# Fitting a nanobody to an antitoxin domain

A methionine on a helix, flexible and hydrophobic, marks the site studied here. It belongs to the target, an antitoxin Xre/MbcA/ParS toxin-binding domain-containing protein from Microbacteriaceae. The binder is a nanobody. All structures are computer models, and all binding effects are predicted from them rather than measured.

Target sequence: MNASLLGQDDPGNLVREGLERDTVAVREALRAVWIGPVIDRWLQSSNAFLDGARPIDVLMANDLKSVMDTVGQEVGGGYQ

Starting nanobody: QVQLVESGGGLVQPGGSLRLSCAASGFTFSGYIFNWYRQVPGQGLEWVTSIRTDGKTRYADSVKGRFTVSRDNPKSTVSLQMNSLKPEDTGVYYCMAYHYDDYPVFHWGQGTQVTVSS

Predicted complex (target, then binder):
Amino acid sequence: MNASLLGQDDPGNLVREGLERDTVAVREALRAVWIGPVIDRWLQSSNAFLDGARPIDVLMANDLKSVMDTVGQEVGGGYQ
Amino acid sequence: QVQLVESGGGLVQPGGSLRLSCAASGFTFSGYIFNWYRQVPGQGLEWVTSIRTDGKTRYADSVKGRFTVSRDNPKSTVSLQMNSLKPEDTGVYYCMAYHYDDYPVFHWGQGTQVTVSS
Repeated sequence: MNASLLGQDDPGNLVREGLERDTVAVREALRAVWIGPVIDRWLQSSNAFLDGARPIDVLMANDLKSVMDTVGQEVGGGYQ
Repeated sequence: QVQLVESGGGLVQPGGSLRLSCAASGFTFSGYIFNWYRQVPGQGLEWVTSIRTDGKTRYADSVKGRFTVSRDNPKSTVSLQMNSLKPEDTGVYYCMAYHYDDYPVFHWGQGTQVTVSS
């Protein structure tokens, strides 16, 4: 297929765009409590609230809701 | 160097079953997280399921209870057992993998067609 079809139907581009959007939402919510480098480390660290999954892997599984629930615990919780 | 090859697609009647396989080569299989996505032509890409390096799984609500993903590290394969198939499950199914430490380098298979129709 030609390049314009690949750009519209390319599963890699679609996943990348979705992940970028979701990651921005998570970072904006965590900026209330953390600086960027801490947020980046959190995204890539195993999290007990997510049954040992890393937040970034859960976003790849299209489950922004579970990650945002976890963010709610960080922003509103007592573990700072 | 990483290659993923999907197989097992085909035509099946509503209520039927299919088992898709994703054969992986060119890397140490156990370090990789695997996902299945599906796409209907002219529509968006839908995440279906994932399986972590530790074997734990997640499922989209639309397939939960009907689909089961599994991995066989000695055989370097990931399988998707699809039961109670519906016309809405029709699409091209893609296997995608990435290494736990190498985000965001994604590897994609070529896709396999699943058609659920009477």

Numbering runs sequentially along each chain, not by an antibody scheme. Residues belong to the binder unless marked as the target's.

Initially, framework residues Tyr37, Leu45, Tyr94 and Trp108 cover the target helix bearing Pro11 and Val15. The CDR2 loop reaches target Asp51 and Asp63, while CDR3 meets target Arg54, Ile56, Asp57 and the methionine, Met60.

## Trial 1

Is R52K/Y98N a gain, a loss or a wash?

Prediction: A loss against the start. In CDR3, Asn98 still touches target Met60 but lacks tyrosine's hydrogen bond to target Asp57, perhaps for want of reach. In CDR2, Lys52 trades arginine's bond to the target Asp51 backbone for a salt bridge with target Asp63, and the nanobody shifts.

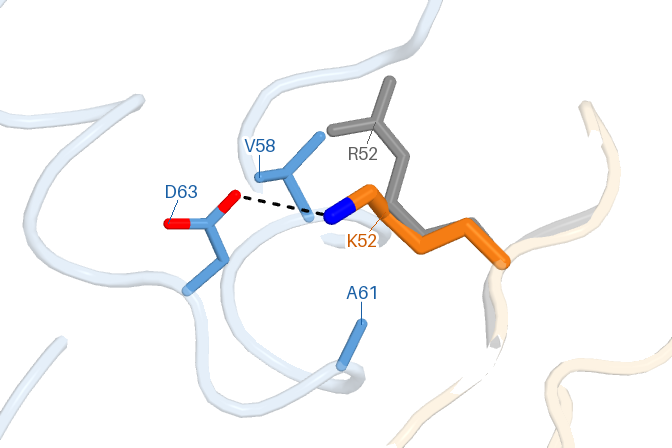
R52K near target Val58, Ala61 and Asp63, with the old binder overlaid on the new pose (old side chain gray, new orange, target residues blue). Only one of the repeated predictions is pictured each time, with dashes for its possible hydrogen bonds; the text counts only contacts that most of the models share.

## Trial 2

What does F29L/F106S do to affinity?

Prediction: It raises it, giving a new running best. Position 29 in CDR1 has no stable target contact either way. In CDR3, Ser106 gives up phenylalanine's packing against target Met60. Arg52 gains target Gly52, while Trp47 loses target Asn62. These contacts do not readily explain the gain.

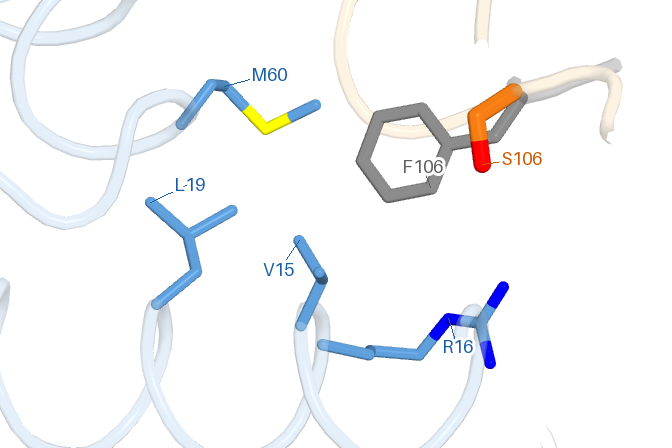
F106S beside target Val15, Arg16, Leu19 and Met60.

## Trial 3

Does Y98K/Y103Q leave affinity intact?

Prediction: No, it drops sharply. Lys98 forms a salt bridge with target Asp57 but brings its positive charge close to target Arg54. Gln103 only grazes target Ile56, where tyrosine packed. Repulsion and lost packing plausibly outweigh the new bridge.

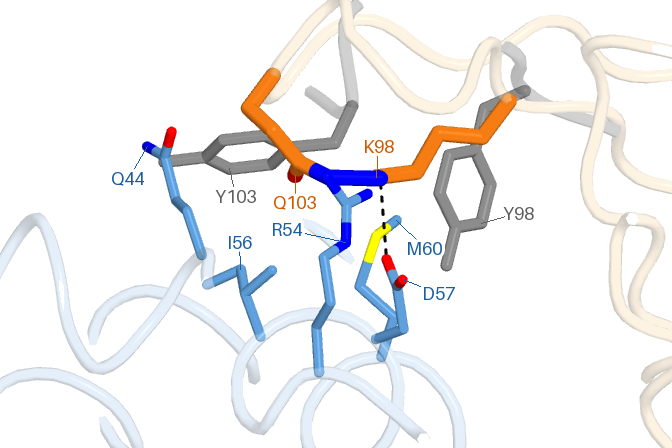
Y98K/Y103Q with target Arg54, Ile56, Asp57 and Met60.

## Trial 4

At a best estimate, does T53Y/D101R/V105S strengthen, weaken or preserve binding?

Prediction: It roughly preserves it, and the substitutions are not kept. None of these loop positions holds a steady target contact before or after, which may explain the tolerance, although Tyr100 stops packing against target Arg54.

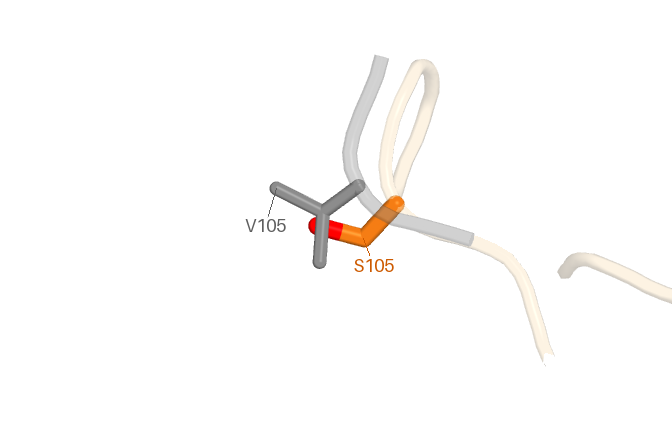
V105S, with no target residue near enough to draw.

## Trial 5

Does I33P/R52W improve recognition of the target?

Prediction: No, recognition is far worse. The variant cannot be placed reliably, so its contacts are unknown. Proline may distort CDR1, where Ile33 brushed target Asp57, and bulky tryptophan may not fit where Arg52 lay along target Gly52 and Ala53.

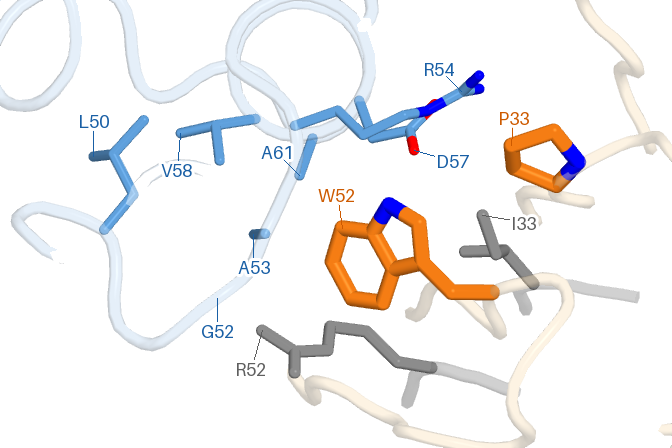
I33P/R52W near target Gly52, Ala53, Arg54 and Asp57.

## Trial 6

Does Y98I/Y100F outperform the running best?

Prediction: No, it falls far short. Ile98 touches target Met60, but its side chain cannot hydrogen-bond to target Asp57. Phe100 packs against target Gln44, Arg54 and Ile56 yet loses the backbone bond to that arginine. The binder moves, and the added packing apparently cannot replace the lost bonds.

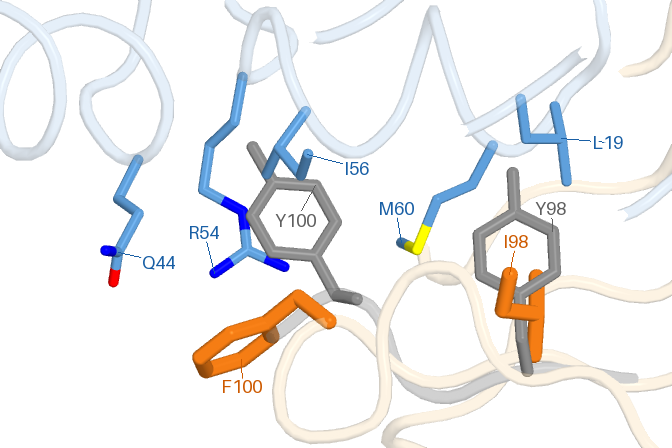
Y98I/Y100F near target Gln44, Arg54, Ile56 and Met60, with the old binder overlaid on the new pose.

## Trial 7

N35W/P104G/S106T: gain, loss or wash?

Prediction: A large loss. No dependable binding geometry emerges. Asn35 in CDR1 lay just against target Ala61, where tryptophan may lack room. Positions 104 and 106 had no lasting contacts, though glycine could loosen CDR3.

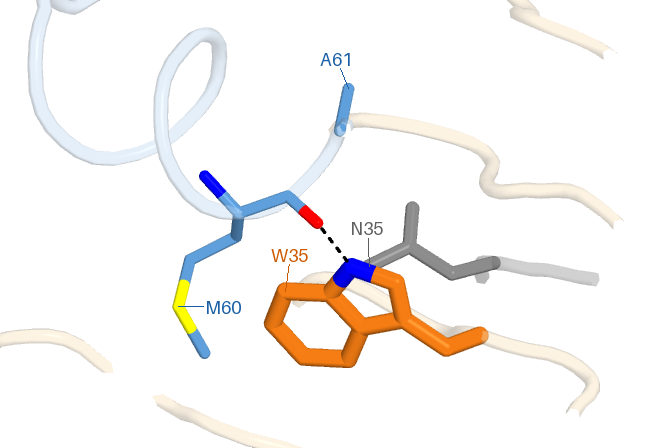
N35W beside target Met60 and Ala61.

## Trial 8

How does R52S/S106D affect affinity?

Prediction: It lowers it. Asp106 gains a salt bridge with target Arg16, but Ser52 lets go of the target's Asp51–Ala53 loop, and Lys56 loses its bridge to target Asp51. A new charge pair evidently does not guarantee a net gain.

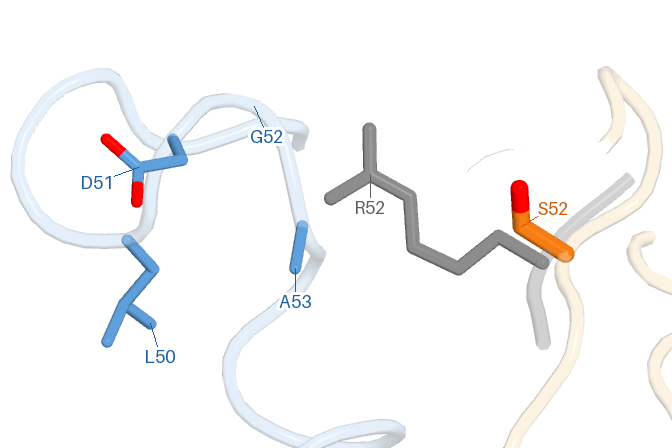
R52S with target Asp51, Gly52 and Ala53.

## Trial 9

Does affinity survive N35D/S106K?

Prediction: No, it falls steeply. The model finds no convincing placement. Asp35 might bury a charge near target Ala61, and Lys106 might repel target Arg16, which aspartate at that position could reach.

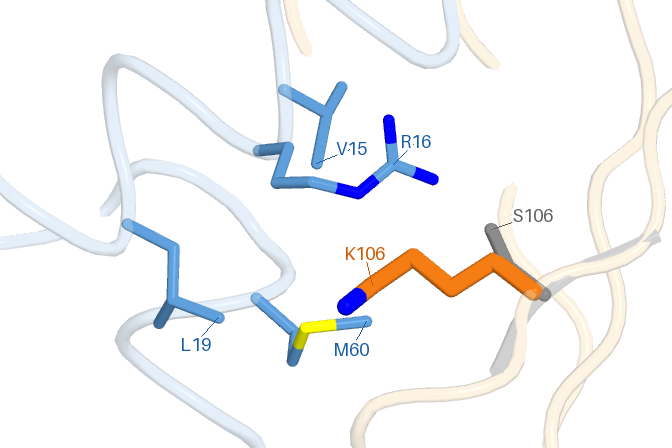
S106K near target Arg16, Leu19 and Met60, with the variant overlaid on the earlier pose.

## Trial 10

Would you expect N35L/S50D/R52N to strengthen, weaken or preserve binding?

Prediction: It weakens it greatly. Asn35 and Ser50 both skimmed target Ala61, whose methyl group offers an aspartate no charge partner. Without a trustworthy pose, that possible cost cannot be separated from those of the other substitutions.

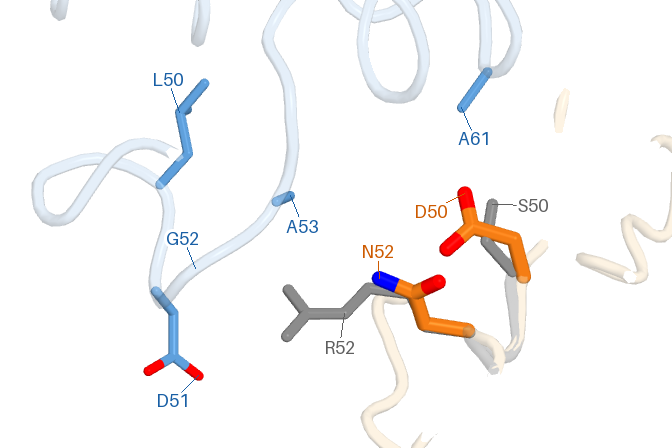
S50D/R52N near target Asp51, Ala53 and Ala61, with the variant overlaid on the earlier pose.

## Trial 11

Does S50D/R58H/Y103F confer better recognition?

Prediction: No, it worsens markedly. The binding arrangement becomes uncertain. Arg58 had a salt bridge with target Asp63 and a hydrogen bond to target Ser66, which shorter, mostly neutral histidine may not reproduce. The charge on Asp50 or the missing hydroxyl at 103 could also contribute.

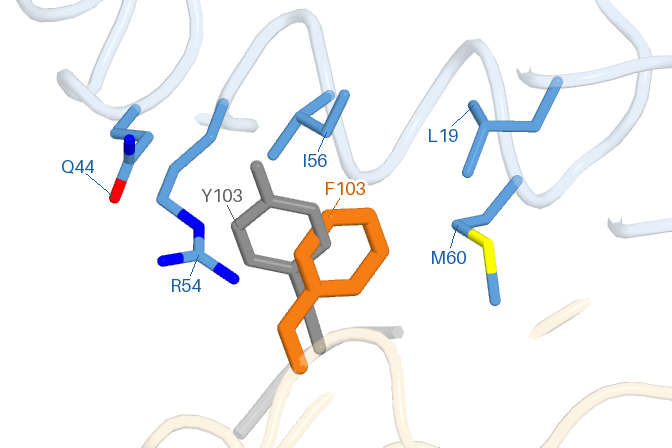
Y103F among target Leu19, Gln44, Ile56 and Met60.

## Trial 12

Is it fair to say that I33Y/R58Y beats the running best?

Prediction: No, it does far worse. No reliable complex forms in the model. Tyr58 cannot supply arginine's charge to target Asp63, and Tyr33 may crowd target Arg54 and Asp57, which isoleucine only brushed.

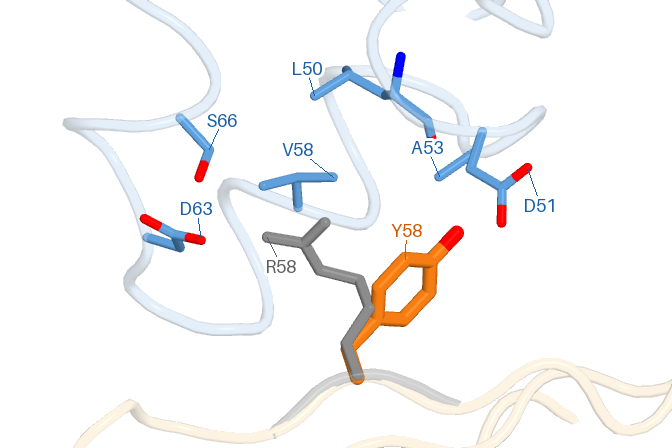
R58Y near target Val58, Asp63 and Ser66, with the variant overlaid on the earlier pose.

## Trial 13

Does N35L/Y98S come out as a gain, a loss or a wash?

Prediction: A loss. Both new side chains touch target Met60, so leucine can be accommodated at 35. Ser98 has a hydroxyl but loses the bond to target Asp57, suggesting that tyrosine's length matters too.

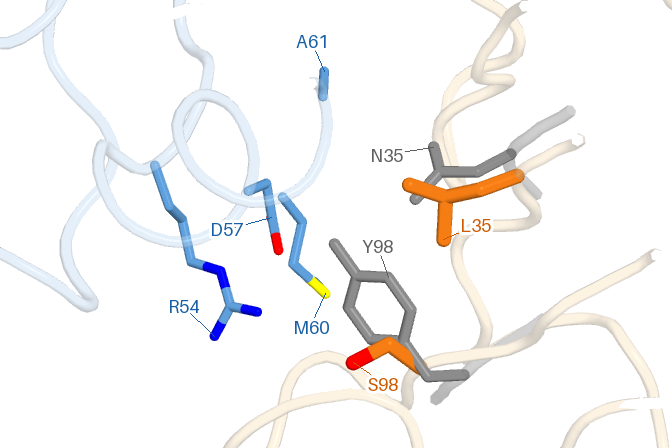
N35L/Y98S with target Asp57, Met60 and Ala61.

## Trial 14

What happens to affinity with I33F/Y98Q/Y100Q?

Prediction: It drops greatly. The new contacts cannot be established. Flexible glutamines replace the rings that lay against target Arg54, Asp57 and Met60, probably sacrificing packing, while Phe33 adds bulk nearby.

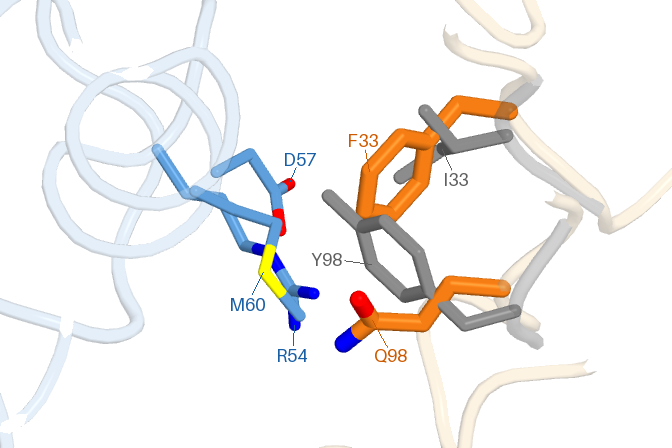
I33F/Y98Q beside target Arg54, Asp57 and Met60.

## Trial 15

Does Y100H/D101R/P104L leave affinity unchanged?

Prediction: No, it increases, and all three substitutions join the running best. His100 keeps the backbone bond to target Arg54 without tyrosine's packing. Arg101 and Leu104 make no persistent contacts, and Lys56 loses its salt bridge. The contacts leave the gain unexplained, though removing proline might let CDR3 settle differently.

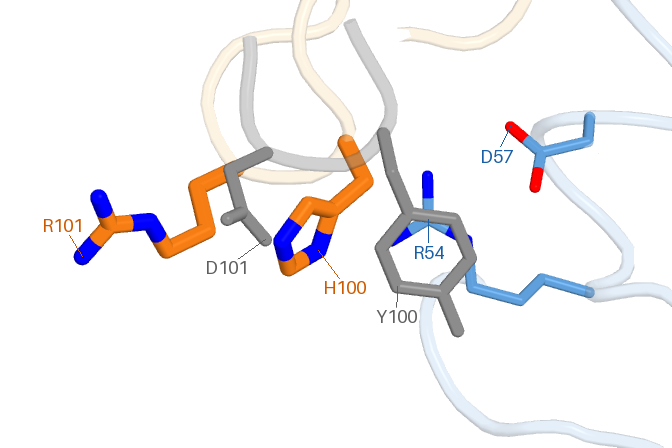
Y100H/D101R near target Arg54 and Asp57.

## Trial 16

Is S50V/Y103R likely to strengthen, weaken or preserve binding?

Prediction: It weakens it. In the running best, Tyr103 now rests against target Leu19, Gln44, Ile56 and Met60, whereas Arg103 keeps only the isoleucine. A charged chain probably suits this largely hydrophobic patch less well than a ring. Val50 makes no steady contact.

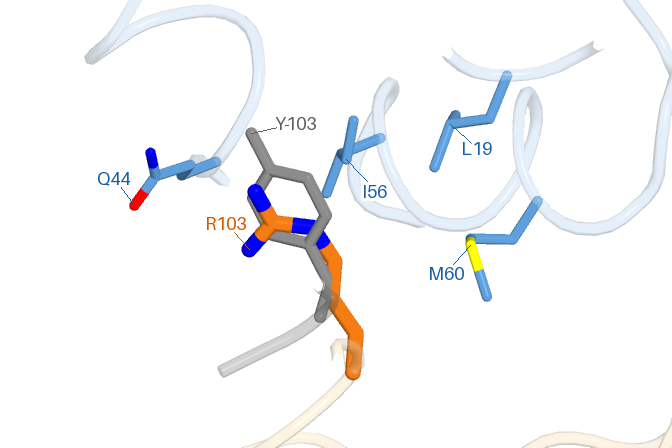
Y103R among target Leu19, Gln44, Ile56 and Met60.

## Trial 17

Is the target better recognized with R52N/V105S?

Prediction: Yes, and this becomes the running best. Neither new residue holds the target, and Arg52's bond to the target Asp51 backbone disappears. Lys56 now bonds to that backbone, while Arg58 leaves target Asp63 for the backbone of target Asp57. This rearrangement may account for the gain.

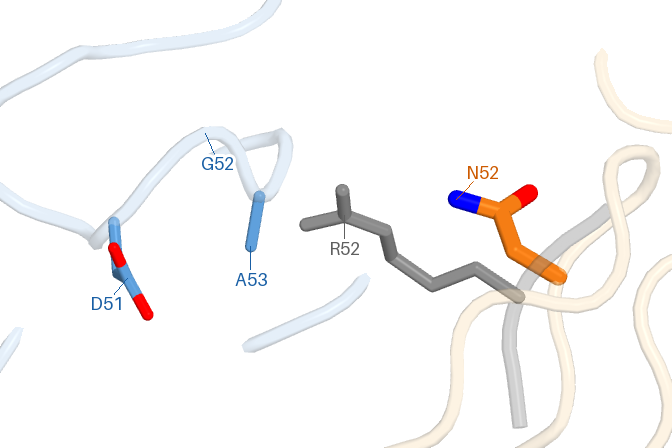
R52N beside target Asp51, Gly52 and Ala53.

## Trial 18

Does H100Y/L104P bind better than the running best?

Prediction: No, far worse. Tyr100 regains its packing against target Arg54, and Pro104 grazes target Leu19 and Met60. However, the binder shifts, and Lys56 and Arg58 lose their bonds to the target backbone. His100, Leu104 or both appear to support the favored orientation.

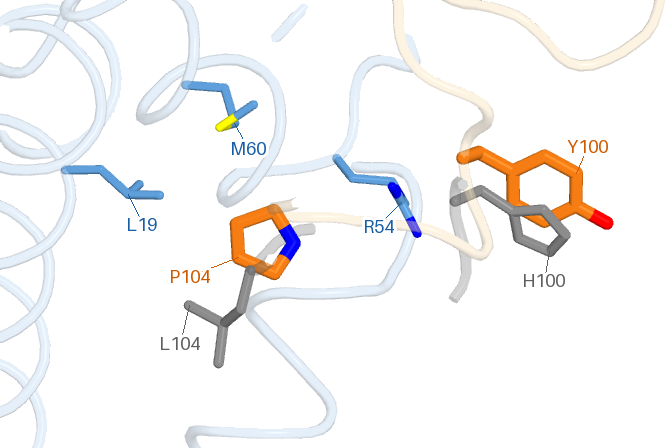
H100Y/L104P with target Leu19, Arg54 and Met60.

## Trial 19

I33L/Y103G: gain, loss or wash?

Prediction: A large loss. Leu33 packs against target Asp57, which isoleucine only brushed, but Gly103 vacates the tyrosine's patch and scarcely reaches target Met60. Losing the ring is the likelier cause.

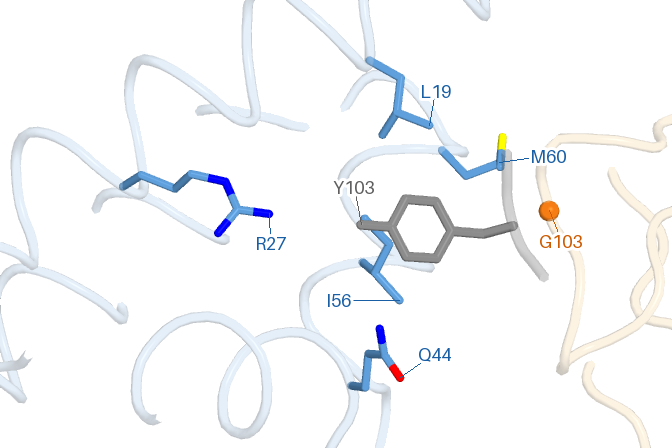
Y103G among target Leu19, Gln44, Ile56 and Met60.

## What this target wants

The overall best design comes from trial 17. It carries F29L/R52N/Y100H/D101R/P104L/V105S/F106S and is predicted to bind far better than the start, with a confidently modelled interface.

Final nanobody: QVQLVESGGGLVQPGGSLRLSCAASGFTLSGYIFNWYRQVPGQGLEWVTSINTDGKTRYADSVKGRFTVSRDNPKSTVSLQMNSLKPEDTGVYYCMAYHHRDYLSSHWGQGTQVTVSS

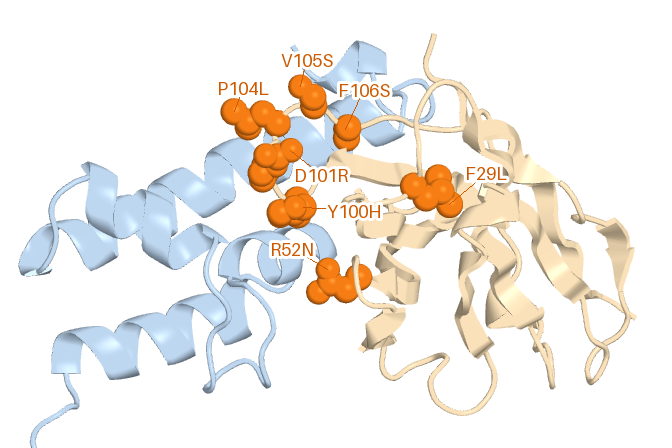
The final complex, with the target pale blue, the binder pale orange and the substituted side chains as orange spheres.

The predictions favor two tyrosines around target Met60: Tyr98, long enough to hydrogen-bond to target Asp57, and Tyr103, whose ring also covers target Leu19, Gln44 and Ile56. Every variant replacing either fares worse, although always alongside other substitutions. Hydrophobic framework residues Tyr37, Leu45, Trp47, Tyr94 and Trp108, never varied here, cover target Pro11, Val15 and Ala61.

Hydrogen bonds involving backbone atoms complete the interface, joining Lys56, Arg58 and His100 to target Asp51, Asp57 and Arg54, respectively. His100 with Leu104 is favored over tyrosine with proline, and small polar residues can serve at 52 and 106.

The predictions discourage combinations that put rings at 33, bulk or negative charge at 35, aspartate at 50, or positive charge at 98 or 103. They favor preserving the central tyrosine contacts over trading them for new salt bridges or extra packing.